The target is a HemK-related putative methylase from Nanosalinarum sp., and the sequence shown may be one domain of it: MVYRPREDSRLLKQAVTSLDLEDKKFLDMGTGTGYIAEAALEQGADVTAVDIDPEAVDRARDRLPSNADVIQSDLFTDVQNDFDVMAFNPPYLPESRGGSTATVSGRDGARVSQRFLGECTDHLEDDGVVVLVVSSRNGLATEGFETLCATDLWFERLKVVRVQDRF
The starting binder is a nanobody, numbered sequentially along the chain shown: QVQLQESGGGLVQPGGSLRLSCAASGRTFGATAMSWFRQAPGKEREFVAVAYWRLGLTFYADSVQGRFTVSRDDAKNTVYLQMNSLKPEDTAVYYCAITISGRRSDRLIYWGQGTQVTVSS

Here is the predicted structure of the unmutated complex.
Amino acid sequence: MVYRPREDSRLLKQAVTSLDLEDKKFLDMGTGTGYIAEAALEQGADVTAVDIDPEAVDRARDRLPSNADVIQSDLFTDVQNDFDVMAFNPPYLPESRGGSTATVSGRDGARVSQRFLGECTDHLEDDGVVVLVVSSRNGLATEGFETLCATDLWFERLKVVRVQDRF
Amino acid sequence: QVQLQESGGGLVQPGGSLRLSCAASGRTFGATAMSWFRQAPGKEREFVAVAYWRLGLTFYADSVQGRFTVSRDDAKNTVYLQMNSLKPEDTAVYYCAITISGRRSDRLIYWGQGTQVTVSS
């Protein structure tokens, strides 16, 4: 059983392409291969793609055109710009940090999301939005937030929610 | 600085309810989140819930989801933890914490003194 390698990314892409991104400053946090960043570029966004993994940064730089800004950073540590739209797909199954065996649970995935959510509002433009992949099993309460798209998996529901800065 | 005062703890029967309050005073400008943690005797402090100030999102630990609810009263600088369907394993000292954005990568965390919750059959 292959857990979430393509379904969460496809769902996030579906949500991103439903947005009006023309001339918007767009952040792809945890860009990996640049899959979401590429979709946002095709929608006319000004794209910054971020990953902590230098190999992911290299792959994204090779894939994306030169007008995309690809940055190695631990979340926002080395990010100085502000954005109209941020896309984030938190780790669904936590991975070992630096290659060591990790003590891992859904709670560890929630910790990465908590760090992102605690940092991101300092980098949002006025009326900025966060597009966030959530699982029915990760402890995030999303009542009252717009669901852009959703899909059912084996024993969970994935959805992409739109979250707006309330200030 | 910031001071936090929890209240609302006590003794309750299994299946009962309590509401904890955490009142913040001092300089809370830059607050990003308020959290609840708990520590049972002989155990490490564990996460219970967090409420994000600007985004309005909340996270809950698996063990309390569906039973506990975080809410806010911004006028009083107070966060509440409504605890329903309490179980003996919820017995702990409950702490609130506030996270304030300092410099770029720095965060300041201030802790309350804690309030005892005892669920006894």
No binding was measured for any design here; the structures and the effects on binding are all computed predictions.

The first mutant carried I109T, in the third CDR loop. Under I109T, predicted affinity for the target went up, and the change was kept. Neither Ile109 nor Thr109 made a steady contact with the target, so the residue's own contacts do not explain the gain. The differences lay elsewhere in the binder: the Arg107 side chain now hydrogen-bonded to the backbone of the target's Gly118 and no longer sat close to the target's Arg115, while Gln65 came to rest on Gly139. Relief of that repulsion between like charges may have helped.

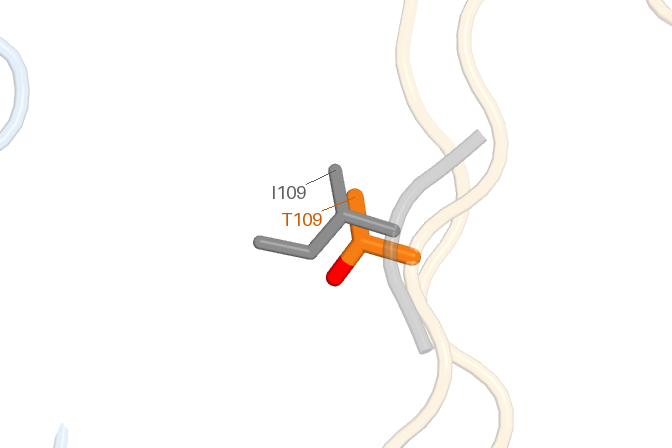
I109T in close-up, with the old side chain in gray and the new one in orange; no target residue is close enough to be drawn. In every panel, a dashed line is a polar contact in that particular model; the text goes by what most predictions agree on, which may be fewer bonds.

The next mutant paired two changes in the second CDR loop, Y52F + W53L. It seems, by prediction, that this variant binds the target more strongly than the lead before it, and it became the current lead. Tyr52 had lain against the target's Gln114, Leu117 and Gly118 and hydrogen-bonded to the backbone of Gln114. Phe52 kept the packing but, lacking a hydroxyl, lost that bond. Residue 53 had no steady contact before or after. Nearby, Gln65 gave up its packing on Gly139 for a hydrogen bond to the backbone of Asn138, and Tyr60 lost its packing on Ala141. A plain aromatic ring may suit this partly nonpolar surface, but the pair was tested together and neither change can claim the gain.

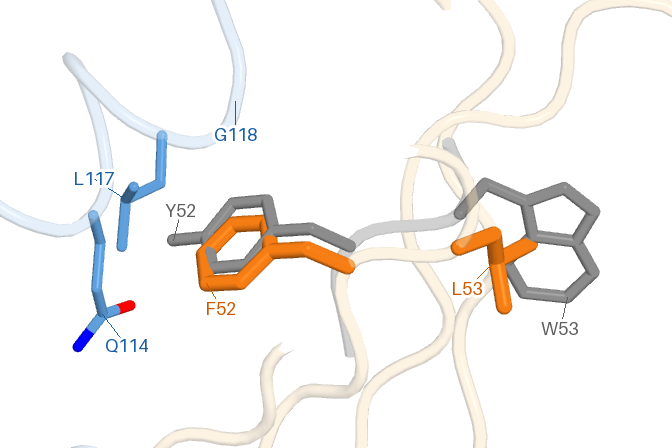
Y52F and W53L, shown with the target's Gln114, Leu117 and Gly118.

G30R + R54T came next, one change in the first CDR loop and one in the second. Together they were predicted to hurt binding badly, and the current lead stayed. In the lead, Arg54 formed a salt bridge with the target's Asp165, lay against Thr121 and Phe167, and shared a backbone-to-backbone hydrogen bond with Arg166. Gly30 touched nothing steadily. The model gave no reliable placement for the mutant, so its new contacts cannot be read. A likely factor is that threonine, short and uncharged, cannot replace the salt bridge, though the arginine at 30 was never separated from it.

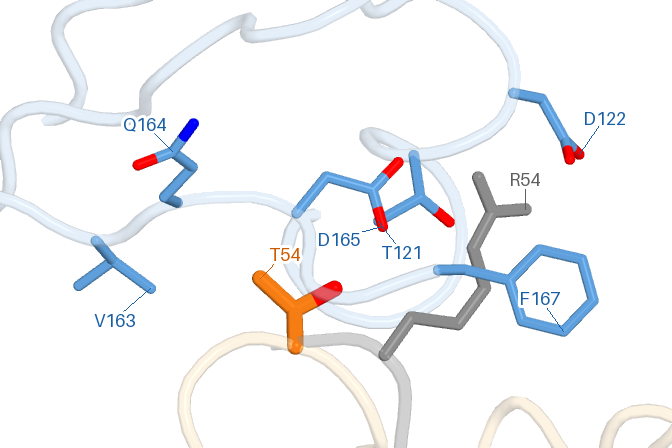
R54T laid onto the earlier design's pose, with the target's Thr121, Asp122, Val163, Gln164, Asp165 and Phe167.

T58I + F59T altered two neighbors in the second CDR loop. Modelled in complex with the target, this mutant was seemingly a weaker binder, and it was dropped. Ile58 kept the backbone-to-backbone hydrogen bond that Thr58 had made with the target's Ala141. Position 59 changed more: Phe59 had covered Ala110, Gln114, Gly139 and Leu140, whereas Thr59 reached only Leu140. Leu57 also lost its contact with Leu140, and Gln65 its hydrogen bond to Asn138. The smaller, more polar threonine probably left nonpolar surface uncovered, although the two changes were not tested apart.

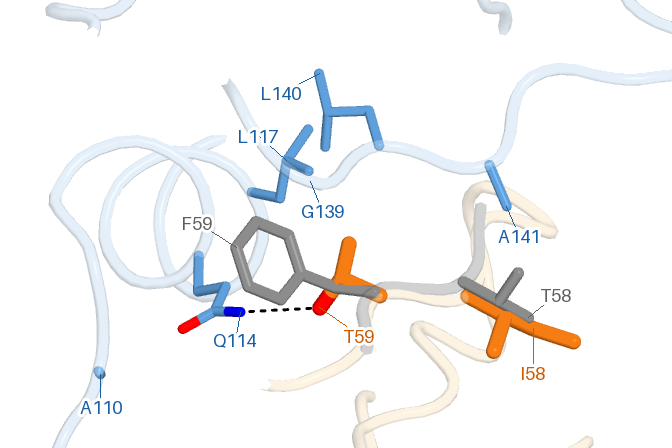
T58I and F59T beside the target's Ala110, Gln114, Leu117, Gly139, Leu140 and Ala141.

The next mutant combined G56L in the second CDR loop with R107Y in the third. In the binder, these changes were predicted to weaken binding to the target, and the lead was unchanged. Leu56 settled against the target's Arg166, where Gly56 had made only marginal contact with Phe145 and Arg166. Arg107 had bridged to Asp122, hydrogen-bonded to the backbone of Gly118 and lain against Glu119. Tyr107 kept the contact with Glu119 and a hydrogen bond to Asp122, but not the bond to Gly118. Arg54 gained a salt bridge with Asp122 and Phe59 a contact with Asn138, while Leu57 lost Leu140 and Gln65 lost Asn138. Losing a positive charge opposite acidic residues may explain part of the drop; the share due to Leu56 is unknown.

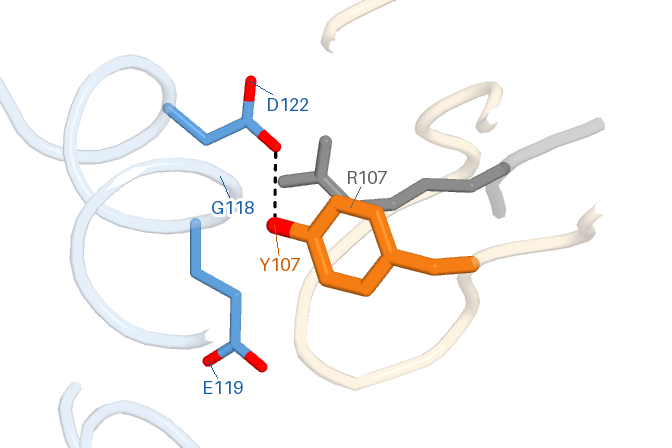
R107Y with the target's Gly118, Glu119 and Asp122.

T32V + A33S + T58I + R103G spread four changes over all three CDR loops. Under this set, predicted affinity for the target went up, and all four were carried forward. Val32 rested against the target's Gly118, which Thr32 had only grazed. Ser33, like Ala33, had no steady contact. Ile58 kept the backbone pairing with Ala141, and Gly103 made slight contact with Asp122 where Arg103 had made none that held. Elsewhere, Val50 met Gln114 and Phe59 met Ser113, while Arg107 lost its packing on Glu119. The added nonpolar contact at 32 may have contributed, but nothing here isolates it from the other three changes.

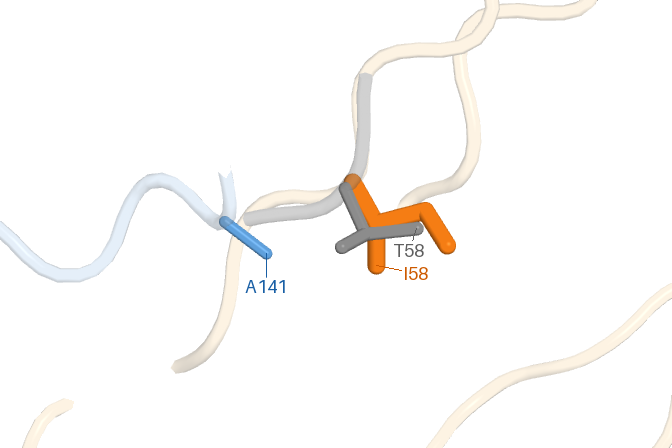
T58I with the target's Ala141.

V32N was then tried alone on the new lead. It seems, by prediction, that this variant binds the target about as strongly as the current lead, so Val32 was retained. Asn32 still lay against the target's Gly118 and added a side-chain hydrogen bond to that residue's backbone. Arg107 regained its packing on Glu119, and Phe59 lost Ser113. The new hydrogen bond may simply have offset the loss of a nonpolar side chain.

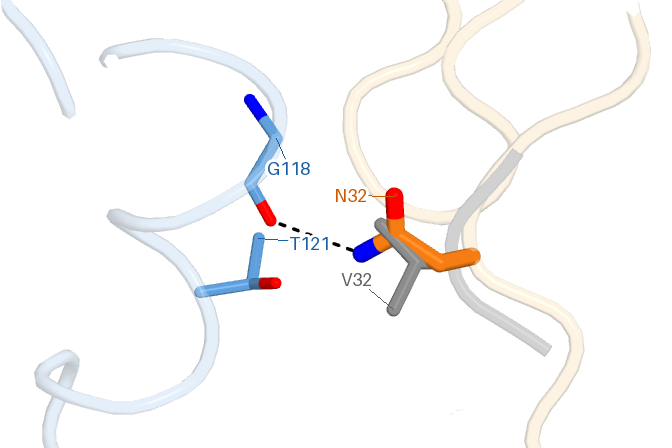
V32N with the target's Gly118 and Thr121.

F52A + L57D + R104I changed two residues in the second CDR loop and one in the third. Together they were predicted to hurt binding severely, and none was kept. In the lead, Phe52 covered the target's Gln114, Leu117 and Gly118; Leu57 sat among Leu117, Leu140, Phe145 and Val163; and Arg104 lay against His123. No trustworthy pose came back for the mutant. The negative charge of Asp57 among mostly nonpolar target residues is a plausible cause, but the loss of the ring at 52 and the arginine at 104 came with it.

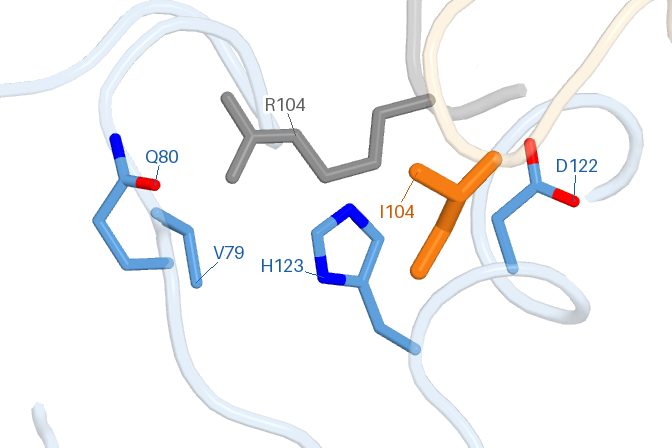
R104I laid onto the earlier design's pose, with the target's Val79, Gln80, Asp122 and His123.

R54Y + L57I + R104Y + R107T followed, again across the second and third CDR loops. Modelled with the target, this mutant was seemingly a much weaker binder, and the lead stood. Arg54 and Arg107 had supplied salt bridges to the target's Asp165 and Asp122, and Arg104 had rested on His123. The mutant's own contacts could not be modelled reliably. Ile57 is still nonpolar, so the removal of three positive charges near acidic residues is the likelier reason, without showing which one mattered most.

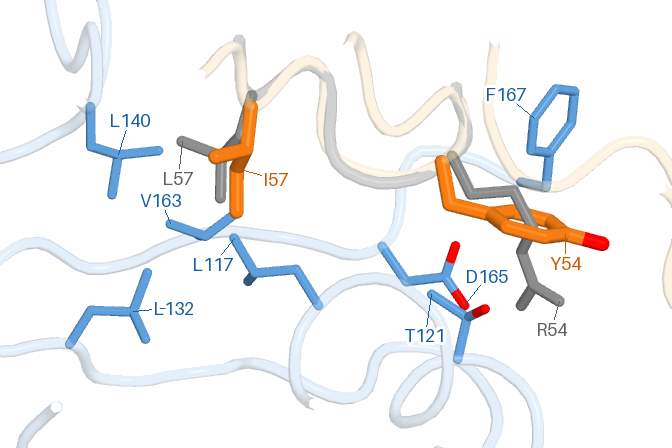
L57I and R54Y laid onto the earlier design's pose, with the target's Leu117, Thr121, Leu132, Leu140, Val163, Asp165 and Phe167.

The next mutant held R54I + L57W + F59I + R104Q. In the binder, this set was predicted to weaken binding to the target greatly, and it was set aside. Besides the Arg54 salt bridge and the Leu57 packing, it altered Phe59, which in the lead touched the target's Ala110, Ser113, Gln114, Leu117 and Leu140. Once more there was no dependable pose. Isoleucine at 54 cannot pair with Asp165, which may account for some of the loss; bulky Trp57 and the missing ring at 59 remain possible contributors.

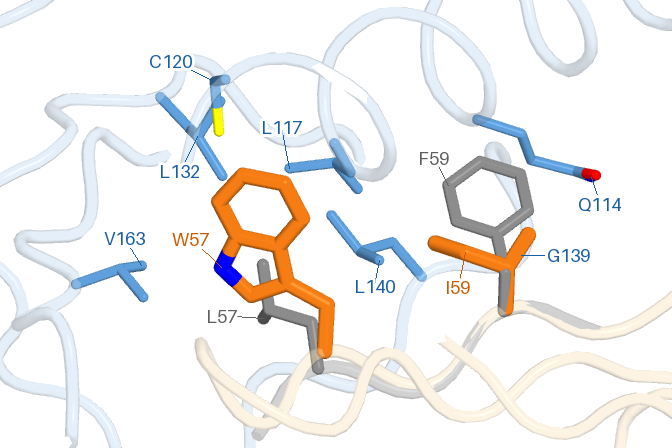
L57W and F59I laid onto the earlier design's pose, with the target's Gln114, Leu117, Cys120, Leu132, Gly139, Leu140 and Val163.

F29S + V32L + F52Y + R54F altered the first two CDR loops. Under these changes, predicted affinity for the target went down sharply, and the lead was kept. Phe29 had no steady contact with the target, Val32 touched Gly118, and Phe52 and Arg54 held the contacts already described. The pose was too uncertain to show what replaced them. Phe54 is aromatic but uncharged, so loss of the salt bridge to Asp165 is again a reasonable suspect, though not an isolated one.

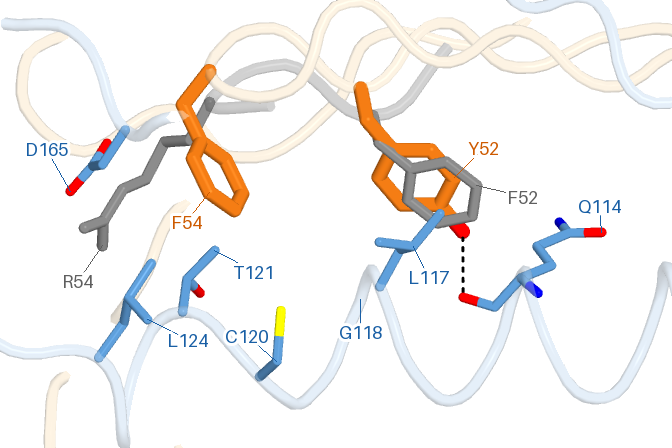
F52Y and R54F with the target's Gln114, Leu117, Gly118, Cys120, Thr121, Leu124 and Asp165.

F52H + R54V + I58L + F59W all fell in the second CDR loop. It seems, by prediction, that this variant binds the target far less strongly than the current lead, which therefore stayed. Position 58 had met the target's Ala141 through its backbone, while 52, 54 and 59 had used their side chains. No new contacts could be assigned with confidence. Valine's lack of charge at 54 fits the loss, but His52 and Trp59 also changed contact surfaces, so the blame cannot be divided.

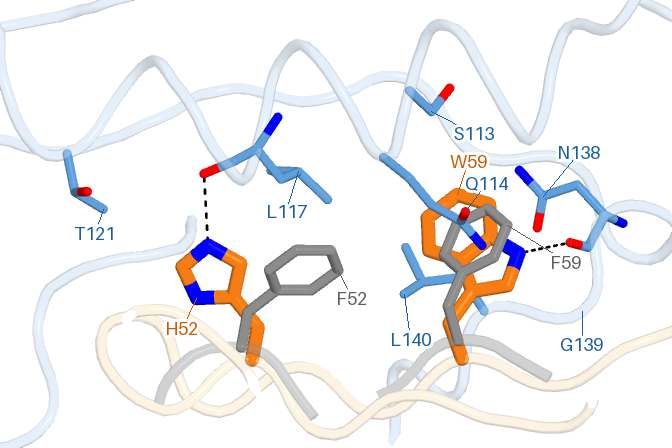
F52H and F59W with the target's Ser113, Gln114, Leu117, Thr121, Asn138, Gly139 and Leu140.

L108E was a single change in the third CDR loop. It was predicted not to matter for binding, and Leu108 was retained. Neither side chain touched the target steadily, which fits the result. The only contact lost was that of Phe59 with Ser113.

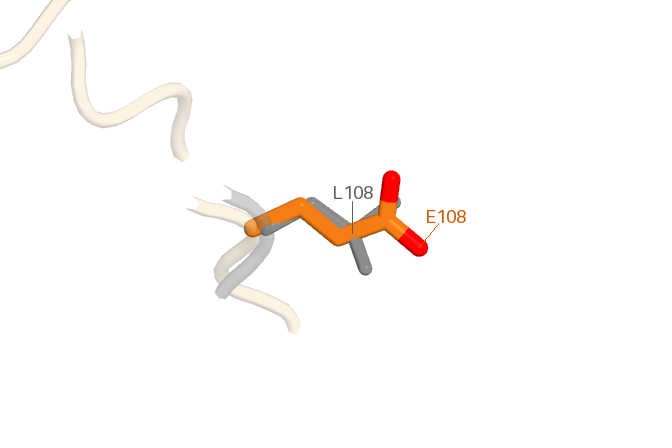
L108E in close-up; no target residue is close enough to be drawn.

F29E + G30N changed two neighbors in the first CDR loop. Modelled in complex with the target, the mutant was seemingly no different as a binder, and it was not carried forward. Neither position had a steady contact before or after, and Phe59 again lost Ser113. Even a new negative charge at 29 had little predicted effect, probably because it lay away from the contact surface.

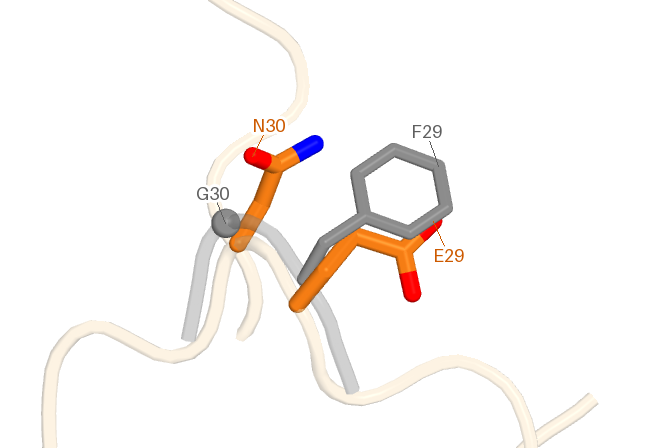
F29E and G30N in close-up; no target residue is close enough to be drawn.

R54Q + L55I + L57V + R107K made mostly conservative replacements in the second and third CDR loops. In the binder, they were predicted to weaken binding to the target greatly, and the lead was unchanged. Leu55 had rested on the target's Thr121 and Val163. Ile55 and Val57 stayed nonpolar, and Lys107 stayed positive, but Gln54 lost its charge. That makes the broken salt bridge to Asp165 a likely factor, although the pose was unreliable and the other changes cannot be cleared.

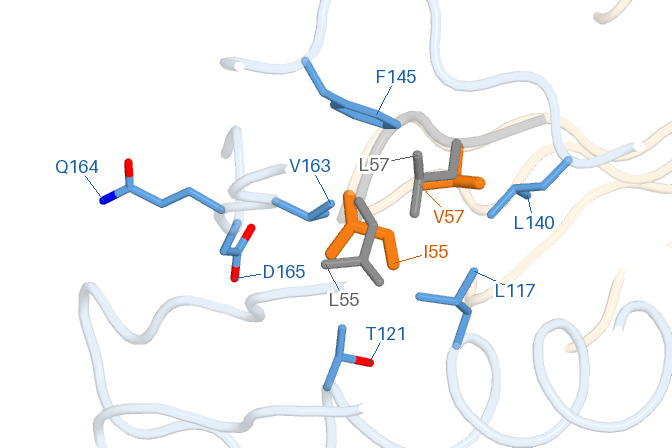
L55I and L57V with the target's Leu117, Thr121, Leu140, Phe145, Val163, Gln164 and Asp165.

G30N + G102V + S105G joined one change in the first CDR loop to two in the third. Under this set, predicted affinity for the target went up, and it became the current lead. Asn30 and Val102 made no steady contact. Gly105 hydrogen-bonded to the target's Asp122 through its own backbone, where Ser105 had made no steady contact, and Arg104 gained a hydrogen bond to His123. These added polar contacts may account for the gain, but the three changes were not separated.

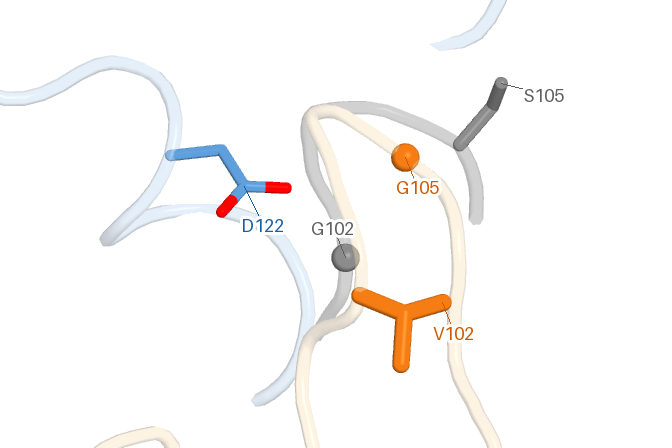
G102V and S105G with the target's Asp122.

That mutant is the best design overall, predicted to bind far better than the start, with moderate confidence in its modelled interface: QVQLQESGGGLVQPGGSLRLSCAASGRTFNAVSMSWFRQAPGKEREFVAVAFLRLGLIFYADSVQGRFTVSRDDAKNTVYLQMNSLKPEDTAVYYCAITISVGRGDRLTYWGQGTQVTVSS

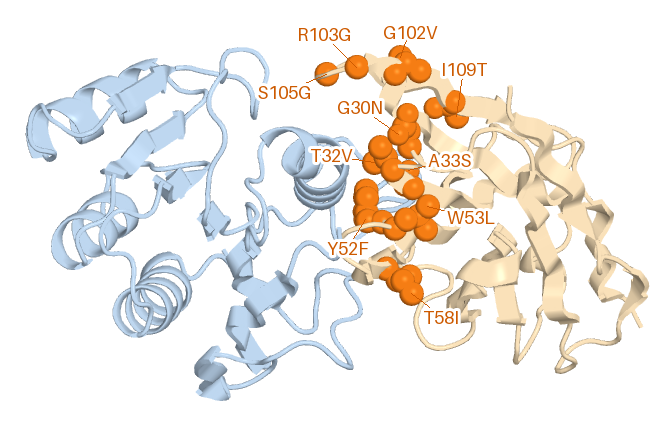
The whole final complex, with the target in pale blue, the binder in pale orange, and side chains that differ from the start as orange spheres.

The predictions favor a binder that covers the target's nonpolar surface with its second CDR loop and places positive charge beside the acidic residues. Position 54 should stay arginine, facing Asp165: every uncharged replacement there came with a large predicted loss, though always alongside other changes. Position 57 wants leucine, against Leu117, Leu140, Phe145 and Val163. Aspartate looks a poor fit, and isoleucine, valine and tryptophan appeared only in failing combinations, so they remain unproven rather than excluded.

Positions 52 and 59 favor phenylalanine. Tyrosine at 52 was present in the start, so it is tolerable there; at 59, threonine gave up much of the contact, while isoleucine and tryptophan were never tested alone. Leu55 adds nonpolar contact with Thr121 and Val163. Position 58 works through its backbone, and both threonine and isoleucine preserve that pairing.

In the third CDR loop, arginine is the safer choice at 107, near Asp122, and at 104, near Asp82, Asp122 and His123, while glycine at 105 allows a backbone hydrogen bond to Asp122. At 32, valine and asparagine look equivalent. Positions 29, 30 and 108 appear tolerant and are better places for changes made for other reasons. Above all, avoid removing the charge at 54 or putting a negative one at 57, and test changes at the contact positions singly, since most of the large predicted losses came from combinations that cannot be untangled.